Student: The target is a dinitrogenase iron-molybdenum cofactor biosynthesis domain-containing protein from Bacteroidota.

Target sequence: MKIAITSTGNTMDSMIDARFGRCAWFLIYDTETKLHNVLKNPAAEAEEGAGPAAVKFVAAQGVQKIVSGEFGVKIRPLLEELGVEMIANKESEKRVSEIIEMFNN

Starting minibinder sequence: VNIKKIIKKGEKLLAKSKKVRDDEKKVEKILDELRPLFHILKGAEAQALKDGDLKKAAEYKAAADAIMNIKFDIVALYDD

Predicted complex (target, then binder):
């Protein structure tokens, strides 16, 4: 299963980005291979429509789940209709590596 | 399921959203009208796959993607 995690930096030691649409990076983690890929979010600096653009970008990665600090109200229906589970981590001070450990068994 | 009729309705809703883009409640109502159109097409795709009609399934999938793209365009107009 592939999982996207919003990240403030480009490493597993980076903090979860509280933002979904304008997060700095998406870390794509594959729970079967235990491999990850870090992608710069192309929507982060969009003048408008960052939320929908981020949804299109991350859904194209084939993820079943997305972890973020929060999700904007306007894009939640888009993700639900695409069948992508939203996992909101209220504690924005968690590291990406800590989230990954939750999916390792 | 009439793909041409559904797509035409989706396009009319997109045009309407451009006229009312500053009114969040009206835009949300338009998005609500699009939701059942998308689900009708996804249901038709699933049924065609169950029936083994891969050509029809691909047609329904393409139509559902078109409705979804209309929804993305509408949200982009009103999402800051």
């Amino acid at each position: 299963m592939k999982i996207a995690i919003t990240s403030t930096g480009n490493t597993m030691d980076s903090m979860i980005d509280a933002r979904f649409g304008r997060c700095a990076w998406f870390l794509i983690y594959d729970t079967e291979t235990k491999l990850h890929n870090v992608l710069k979010n192309p929507a982060a600096e969009a003048e408008e429509g960052a939320g929908p653009a981020a949804v299109k970008f991350v859904a194209a990665q084939g993820v079943q789940k997305i972890v973020s600090g929060e999700f904007g109200v306007k894009i939640r229906p888009l993700l639900e209709e695409l069948g992508v589970e939203m996992i909101a981590n209220k504690e924005s001070e968690k590291r990406v590596s800590e989230i990954i450990e939750m999916f390792n068994n | 399921v009439n793909i041409k009729k559904i797509i035409k309705k989706g396009e009319k809703l997109l045009a309407k959203s451009k006229k009312v883009r500053d009114d969040e409640k009206k835009v949300e109502k338009i998005l609500d009208e699009l939701r059942p159109l998308f689900h009708i097409l996804k249901g038709a795709e699933a049924q065609a796959l169950k029936d083994g009609d891969l050509k029809k399934a691909a047609e329904y999938k393409a139509a559902a993607d078109a409705i979804m793209n209309i929804k993305f365009d509408i949200v982009a107009l009103y999402d800051d």

All structures and binding effects here are computed predictions that would need confirming by experiment.

I'm curious whether the binder mutation Y78D leaves the target bound more firmly than the starting design does.

Tutor: No, it is predicted to bind about as firmly. Binder Y78, on helix 3, rests against target K74 and hydrogen-bonds to it through the backbone. Aspartate keeps the packing and trades that bond for a salt bridge, while binder D79 loses contact with target P52. These changes may offset each other, and the start remains our working design.

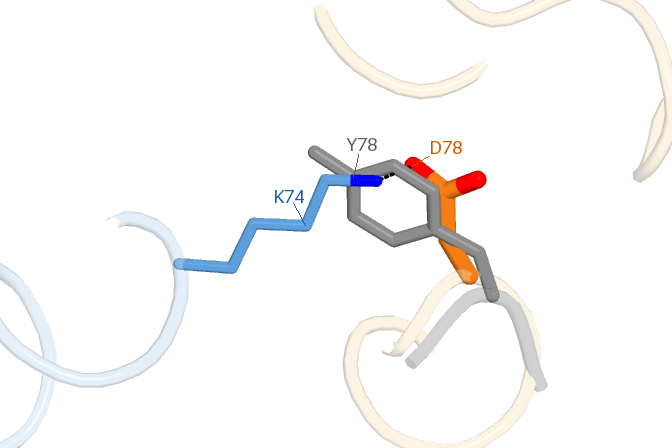
Y78D beside target K74, with the old side chain gray, the new one orange and the target's residues blue. These views use one predicted model apiece and draw its polar contacts as dashes; some don't hold up in repeat predictions, and the text doesn't count them.

Student: Would swapping the working design for the F72D candidate improve our hit?

Tutor: No, a predicted setback. Binder F72, on helix 3, lies against target V55, K56 and L78, and with aspartate the binder cannot be placed reliably. A short, charged group probably suits this largely nonpolar patch poorly.

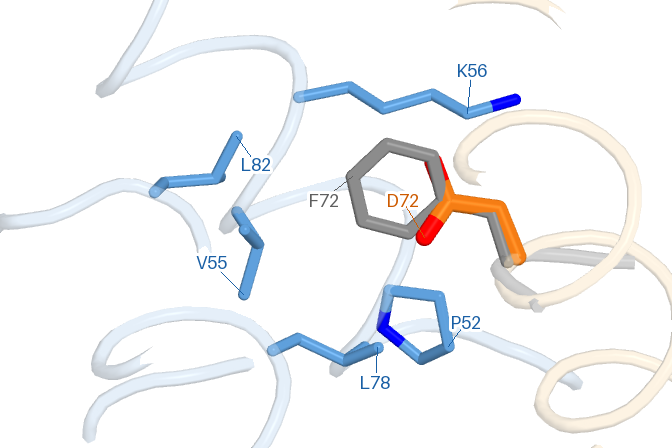
F72D laid onto the earlier design's pose, with target P52, V55, K56, L78 and L82.

Student: Quick sanity check on D79Y: gain, loss, or wash?

Tutor: A computed loss. Binder D79, in the loop after helix 3, hydrogen-bonds to the backbone of target G51 and touches target P52. Tyrosine leaves the binding arrangement uncertain, perhaps because its ring cannot replace a compact carboxylate near the start of a target helix.

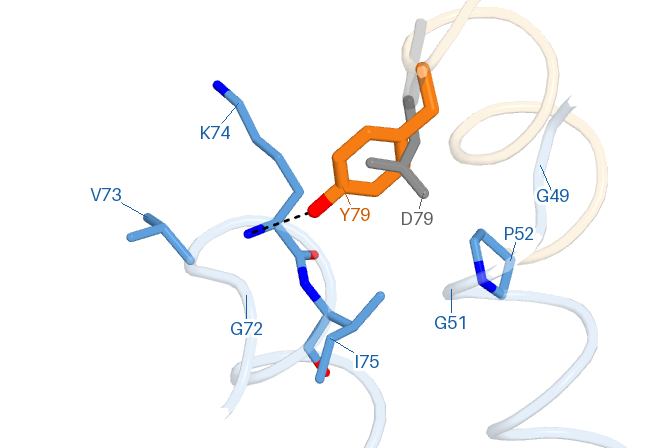
D79Y near target G49, G51, P52 and K74.

Student: Does A76L+D79K hold the target more firmly?

Tutor: No, less firmly, by prediction. Binder A76 and D79 both contact target P52, and this candidate has no dependable placement. Leucine may crowd the site, and lysine's side chain cannot accept a hydrogen bond as aspartate's does, but their effects can't be separated.

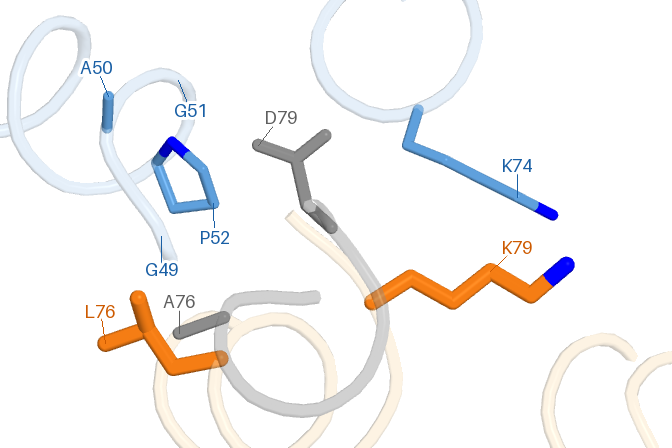
A76L+D79K with target G49, A50, G51, P52 and K74.

Student: Would switching to V75A be an improvement?

Tutor: No, it is modelled as a lateral change. Binder V75 reaches target P52, K74 and L78 from helix 3, whereas alanine reaches only P52. Valine's extra contacts seem to add little, though we keep it.

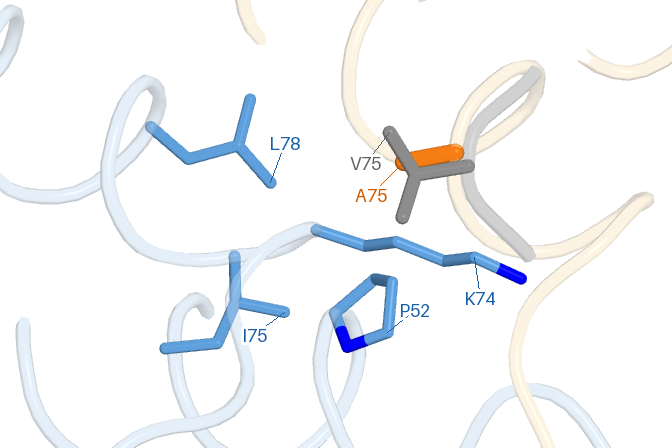
V75A among target P52, K74, I75 and L78.

Student: Is E24A+Y78Q a gain, loss, or wash?

Tutor: A predicted wash. Binder E24, on helix 2, only grazes target K74, and alanine makes no lasting contact. Binder Q78 keeps the backbone bond to K74 without tyrosine's packing. Binder F72 also picks up target L82, while binder D79 lets go of target G51 and P52. The contacts don't show why that costs nothing overall.

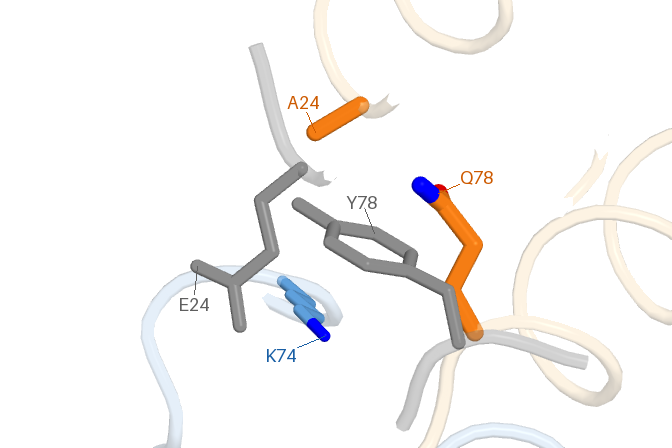
E24A+Y78Q with target K74.

Student: I'd appreciate your insight on F72G+D80Y. Is the target bound more firmly?

Tutor: No, weaker binding is expected. Glycine removes the binder ring that covers target V55, K56 and L78, and tyrosine replaces the binder's terminal D80, which only skims target R22 and E47. No trustworthy complex emerges. Losing the ring is a plausible cause, but neither mutation appears alone.

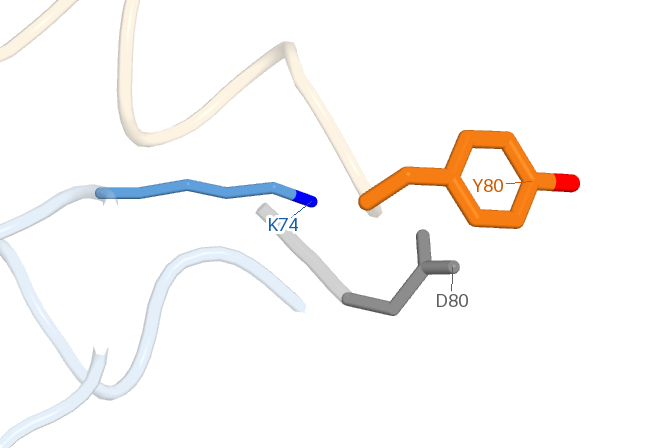
D80Y laid onto the earlier design's pose, with target K74.

Student: Would V75M improve our hit?

Tutor: No, a computed setback. Valine fits against target P52, K74 and L78, but with methionine the binder's position is unclear. Since alanine is tolerated, the site may lack room for a longer side chain.

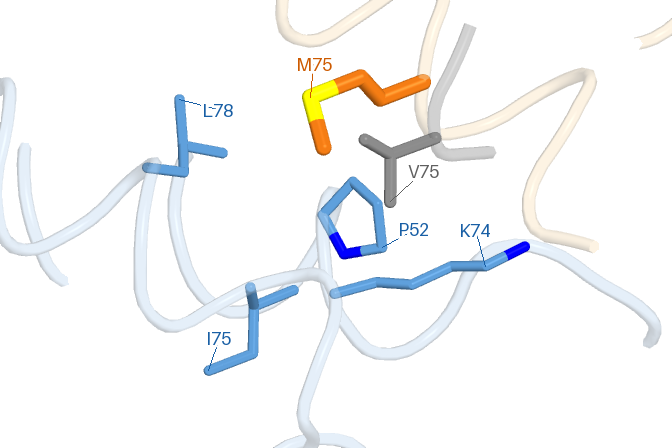
V75M with target P52, K74, I75 and L78.

Student: And D79W: gain, loss, or wash?

Tutor: A predicted loss. Tryptophan removes the carboxylate that bonds to the backbone of target G51, and, as with tyrosine, no convincing arrangement results. This suggests a preference for a small hydrogen-bond acceptor.

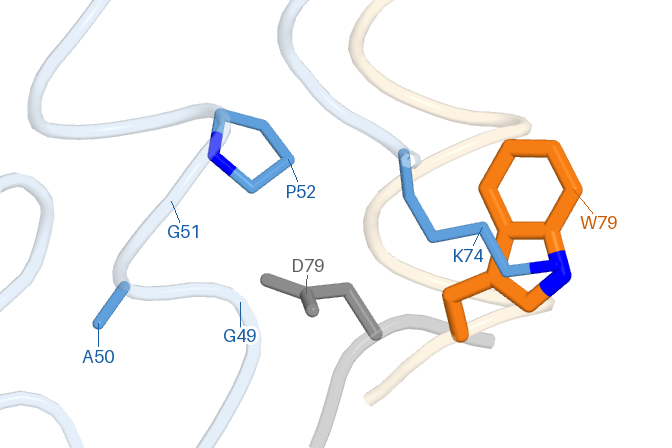
D79W near target G49, A50, G51, P52 and K74.

Student: Does R35S leave the target more firmly bound?

Tutor: Yes, more firmly in the prediction. Binder R35, on helix 2, only brushes target E81, whereas serine hydrogen-bonds to it. A well-placed hydroxyl seems worth more here than an opposite charge that hardly engages. R35S joins the working design.

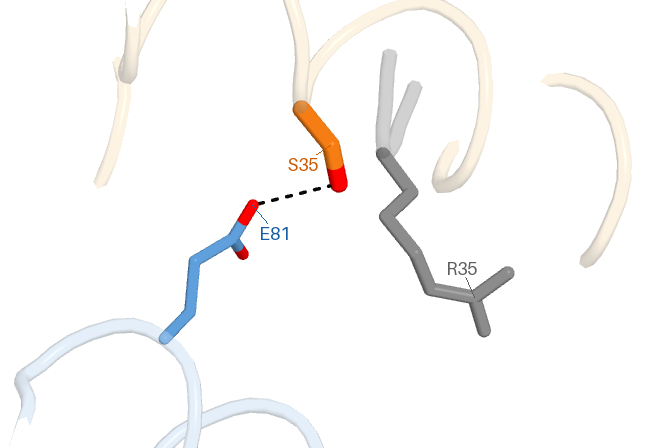
R35S beside target E81.

Student: Would adding V75Y improve on that?

Tutor: No, a modelled setback. Valine and tyrosine both touch target P52 and L78 here, so the contacts don't explain it. Crowding would fit the alanine and methionine results too.

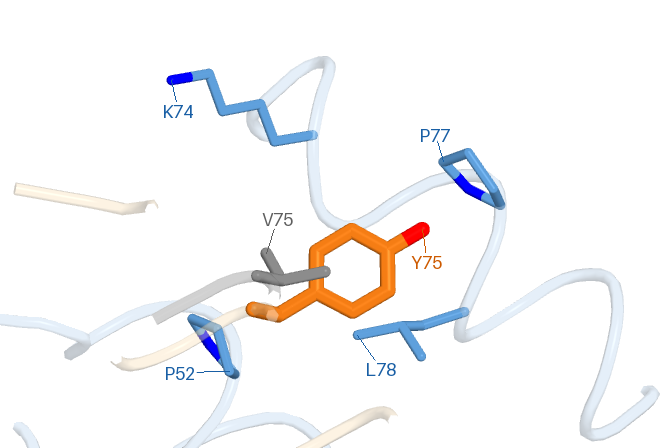
V75Y with target P52, K74, P77 and L78.

Student: Quick check on L77P: gain, loss, or wash?

Tutor: A predicted gain. Binder L77, near the end of helix 3, has no persistent target contact, and proline just grazes target E48. Nearby, binder A76 gains a backbone-to-backbone hydrogen bond with target G49, and the backbone of binder D80 bonds to target R22, while binder Y78 loses its bond to target K74. Proline restricts the backbone, so it may redirect the binder's tail. We carry it forward.

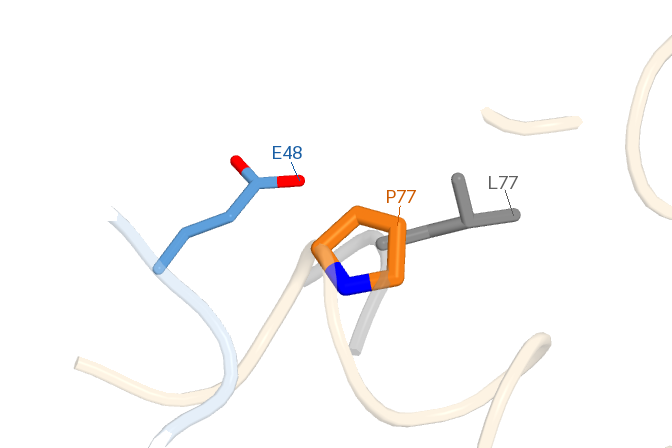
L77P near target E48.

Student: I'm curious whether F72L gives a firmer hold than the working design.

Tutor: Yes, the computed hold is firmer. Like phenylalanine in the working design, leucine sits against target P52, V55, K56 and L78. Binder M68 now reaches target L78, and target K56 gains packing from binder N69 and a salt bridge from binder D73, although the bond to target R22 goes. A smaller hydrophobic side chain may let helix 3 settle closer. F72L is kept.

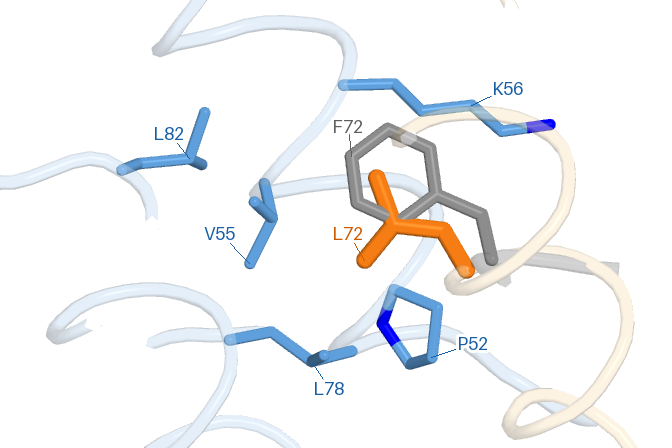
F72L among target P52, V55, K56, L78 and L82.

Student: Would swapping to K71S+A76N improve our hit?

Tutor: No, a large predicted setback. At binder position 71, serine still touches target L78 but gives up lysine's salt bridge to target E81. At 76, asparagine loses alanine's contact with target P52 and only skims target E48 and G49. Binder H39 also loses its hydrogen bond to E81, binder M68 its packing there, and binder D79 its backbone bond to G49. Disturbing both regions may explain the size of the drop.

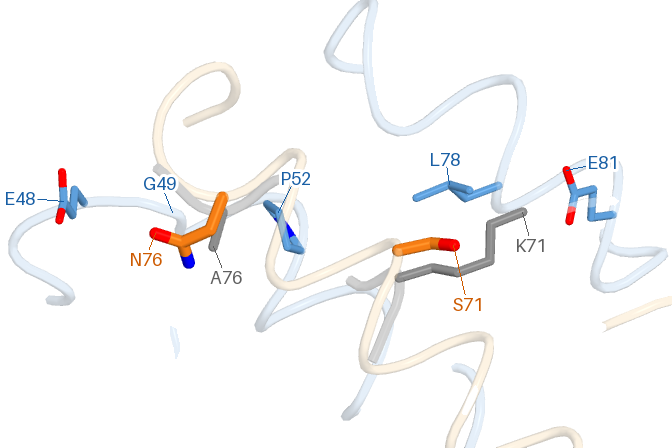
K71S+A76N with target E48, G49, P52, L78 and E81.

Student: K71N by itself: gain, loss, or wash?

Tutor: A computed loss. Asparagine stays against target L78, but the salt bridge to target E81 disappears, as does binder V75's contact with target K74. Lysine's charge and reach probably matter.

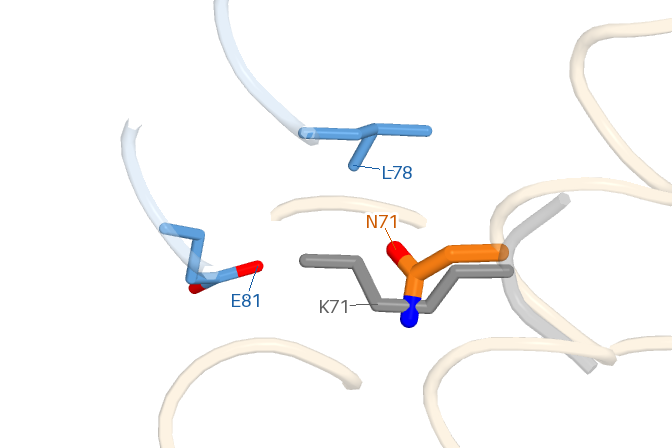
K71N beside target L78 and E81.

Student: Does K71Q+A76R bind the target more firmly?

Tutor: No, it is expected to bind less firmly. Binder Q71 retains target L78 and replaces the salt bridge to target E81 with a hydrogen bond, while binder H39 loses its bond to E81. Binder R76 touches target G49 as well as P52, and binder Y78 gains target K74. The added packing may not repay the losses around E81, though either mutation could be responsible.

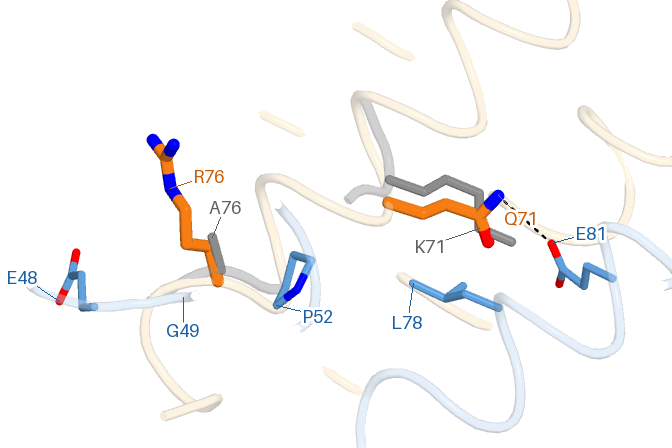
K71Q+A76R with target E48, G49, P52, L78 and E81.

Student: Would the F38W candidate be an improvement?

Tutor: No, a predicted setback. From binder helix 2, either ring leans on target E81 and L82. The contacts offer no explanation, though tryptophan's bulk may fit less comfortably.

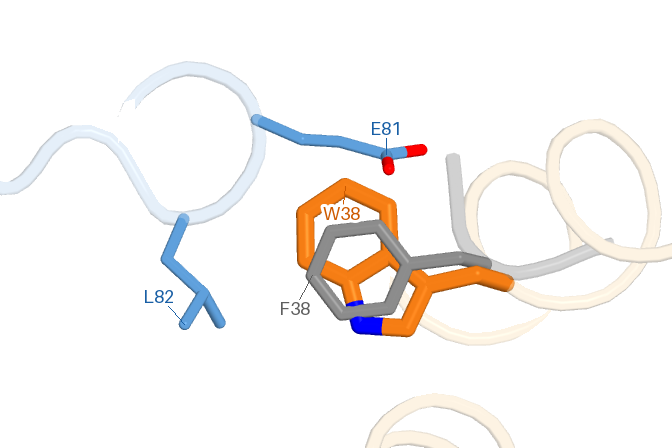
F38W beside target E81 and L82.

Student: What about P77K: gain, loss, or wash?

Tutor: A modelled loss. Lysine turns proline's glancing contact with target E48 into a salt bridge, and binder Y78 meets target K74, but binder H39 loses its hydrogen bond to target E81. Proline outranks both leucine and lysine, suggesting that backbone shape counts for more here than charge pairing.

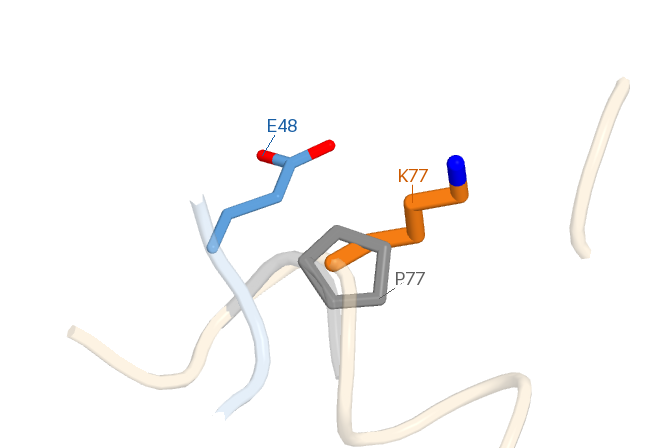
P77K near target E48.

Student: Does D65M+D80N leave the target bound more firmly?

Tutor: Yes, firmer binding is predicted. Binder D65, on helix 3, makes no lasting contact, whereas methionine reaches hydrophobic target L82. Binder D80 only brushes target R22, while N80 hydrogen-bonds to it through the backbone. Either or both could help, and both are kept.

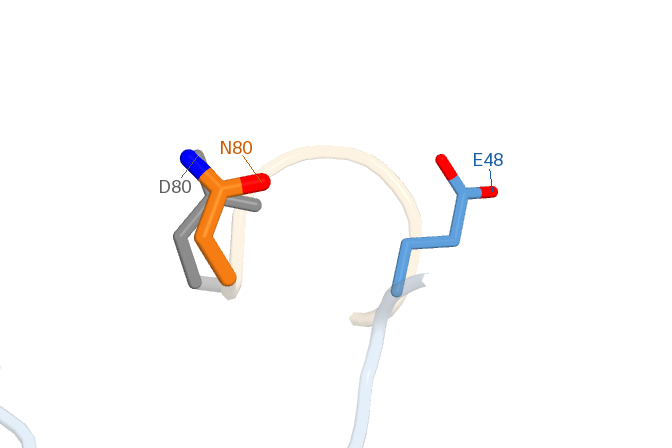
D80N with target E48.

Student: Which design comes out best overall?

Tutor: R35S+D65M+F72L+L77P+D80N, which ranks far above the start and has a confidently predicted interface.

Its sequence: VNIKKIIKKGEKLLAKSKKVRDDEKKVEKILDELSPLFHILKGAEAQALKDGDLKKAAEYKAAAMAIMNIKLDIVAPYDN

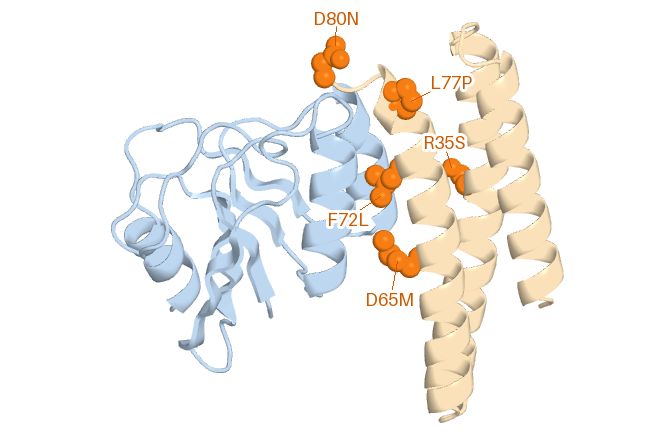
The whole final complex, with the target pale blue, the binder pale orange and the side chains that differ from the start as orange spheres.

Student: So what does this target want from a binder?

Tutor: The predictions favor nonpolar side chains of moderate size over target P52, V55, L78 and L82, supplied by binder F38, M65, M68, L72, V75 and A76. On the binder, leucine is preferred to phenylalanine at 72, phenylalanine to tryptophan at 38, and valine or alanine to methionine or tyrosine at 75.

Around that patch, they favor well-placed polar partners. Target E81 takes a salt bridge from binder K71 and hydrogen bonds from binder S35 and H39, while target K56 pairs with binder D73. At the binder's tail, they favor proline at 77 and aspartate at 79, with hydrogen bonds from this stretch to target R22 and the backbone of target G49 and G51.

They argue against aspartate at binder position 72, large rings at 79 and giving up K71. Enlarging binder A76 also looks risky, although it appears only alongside other mutations.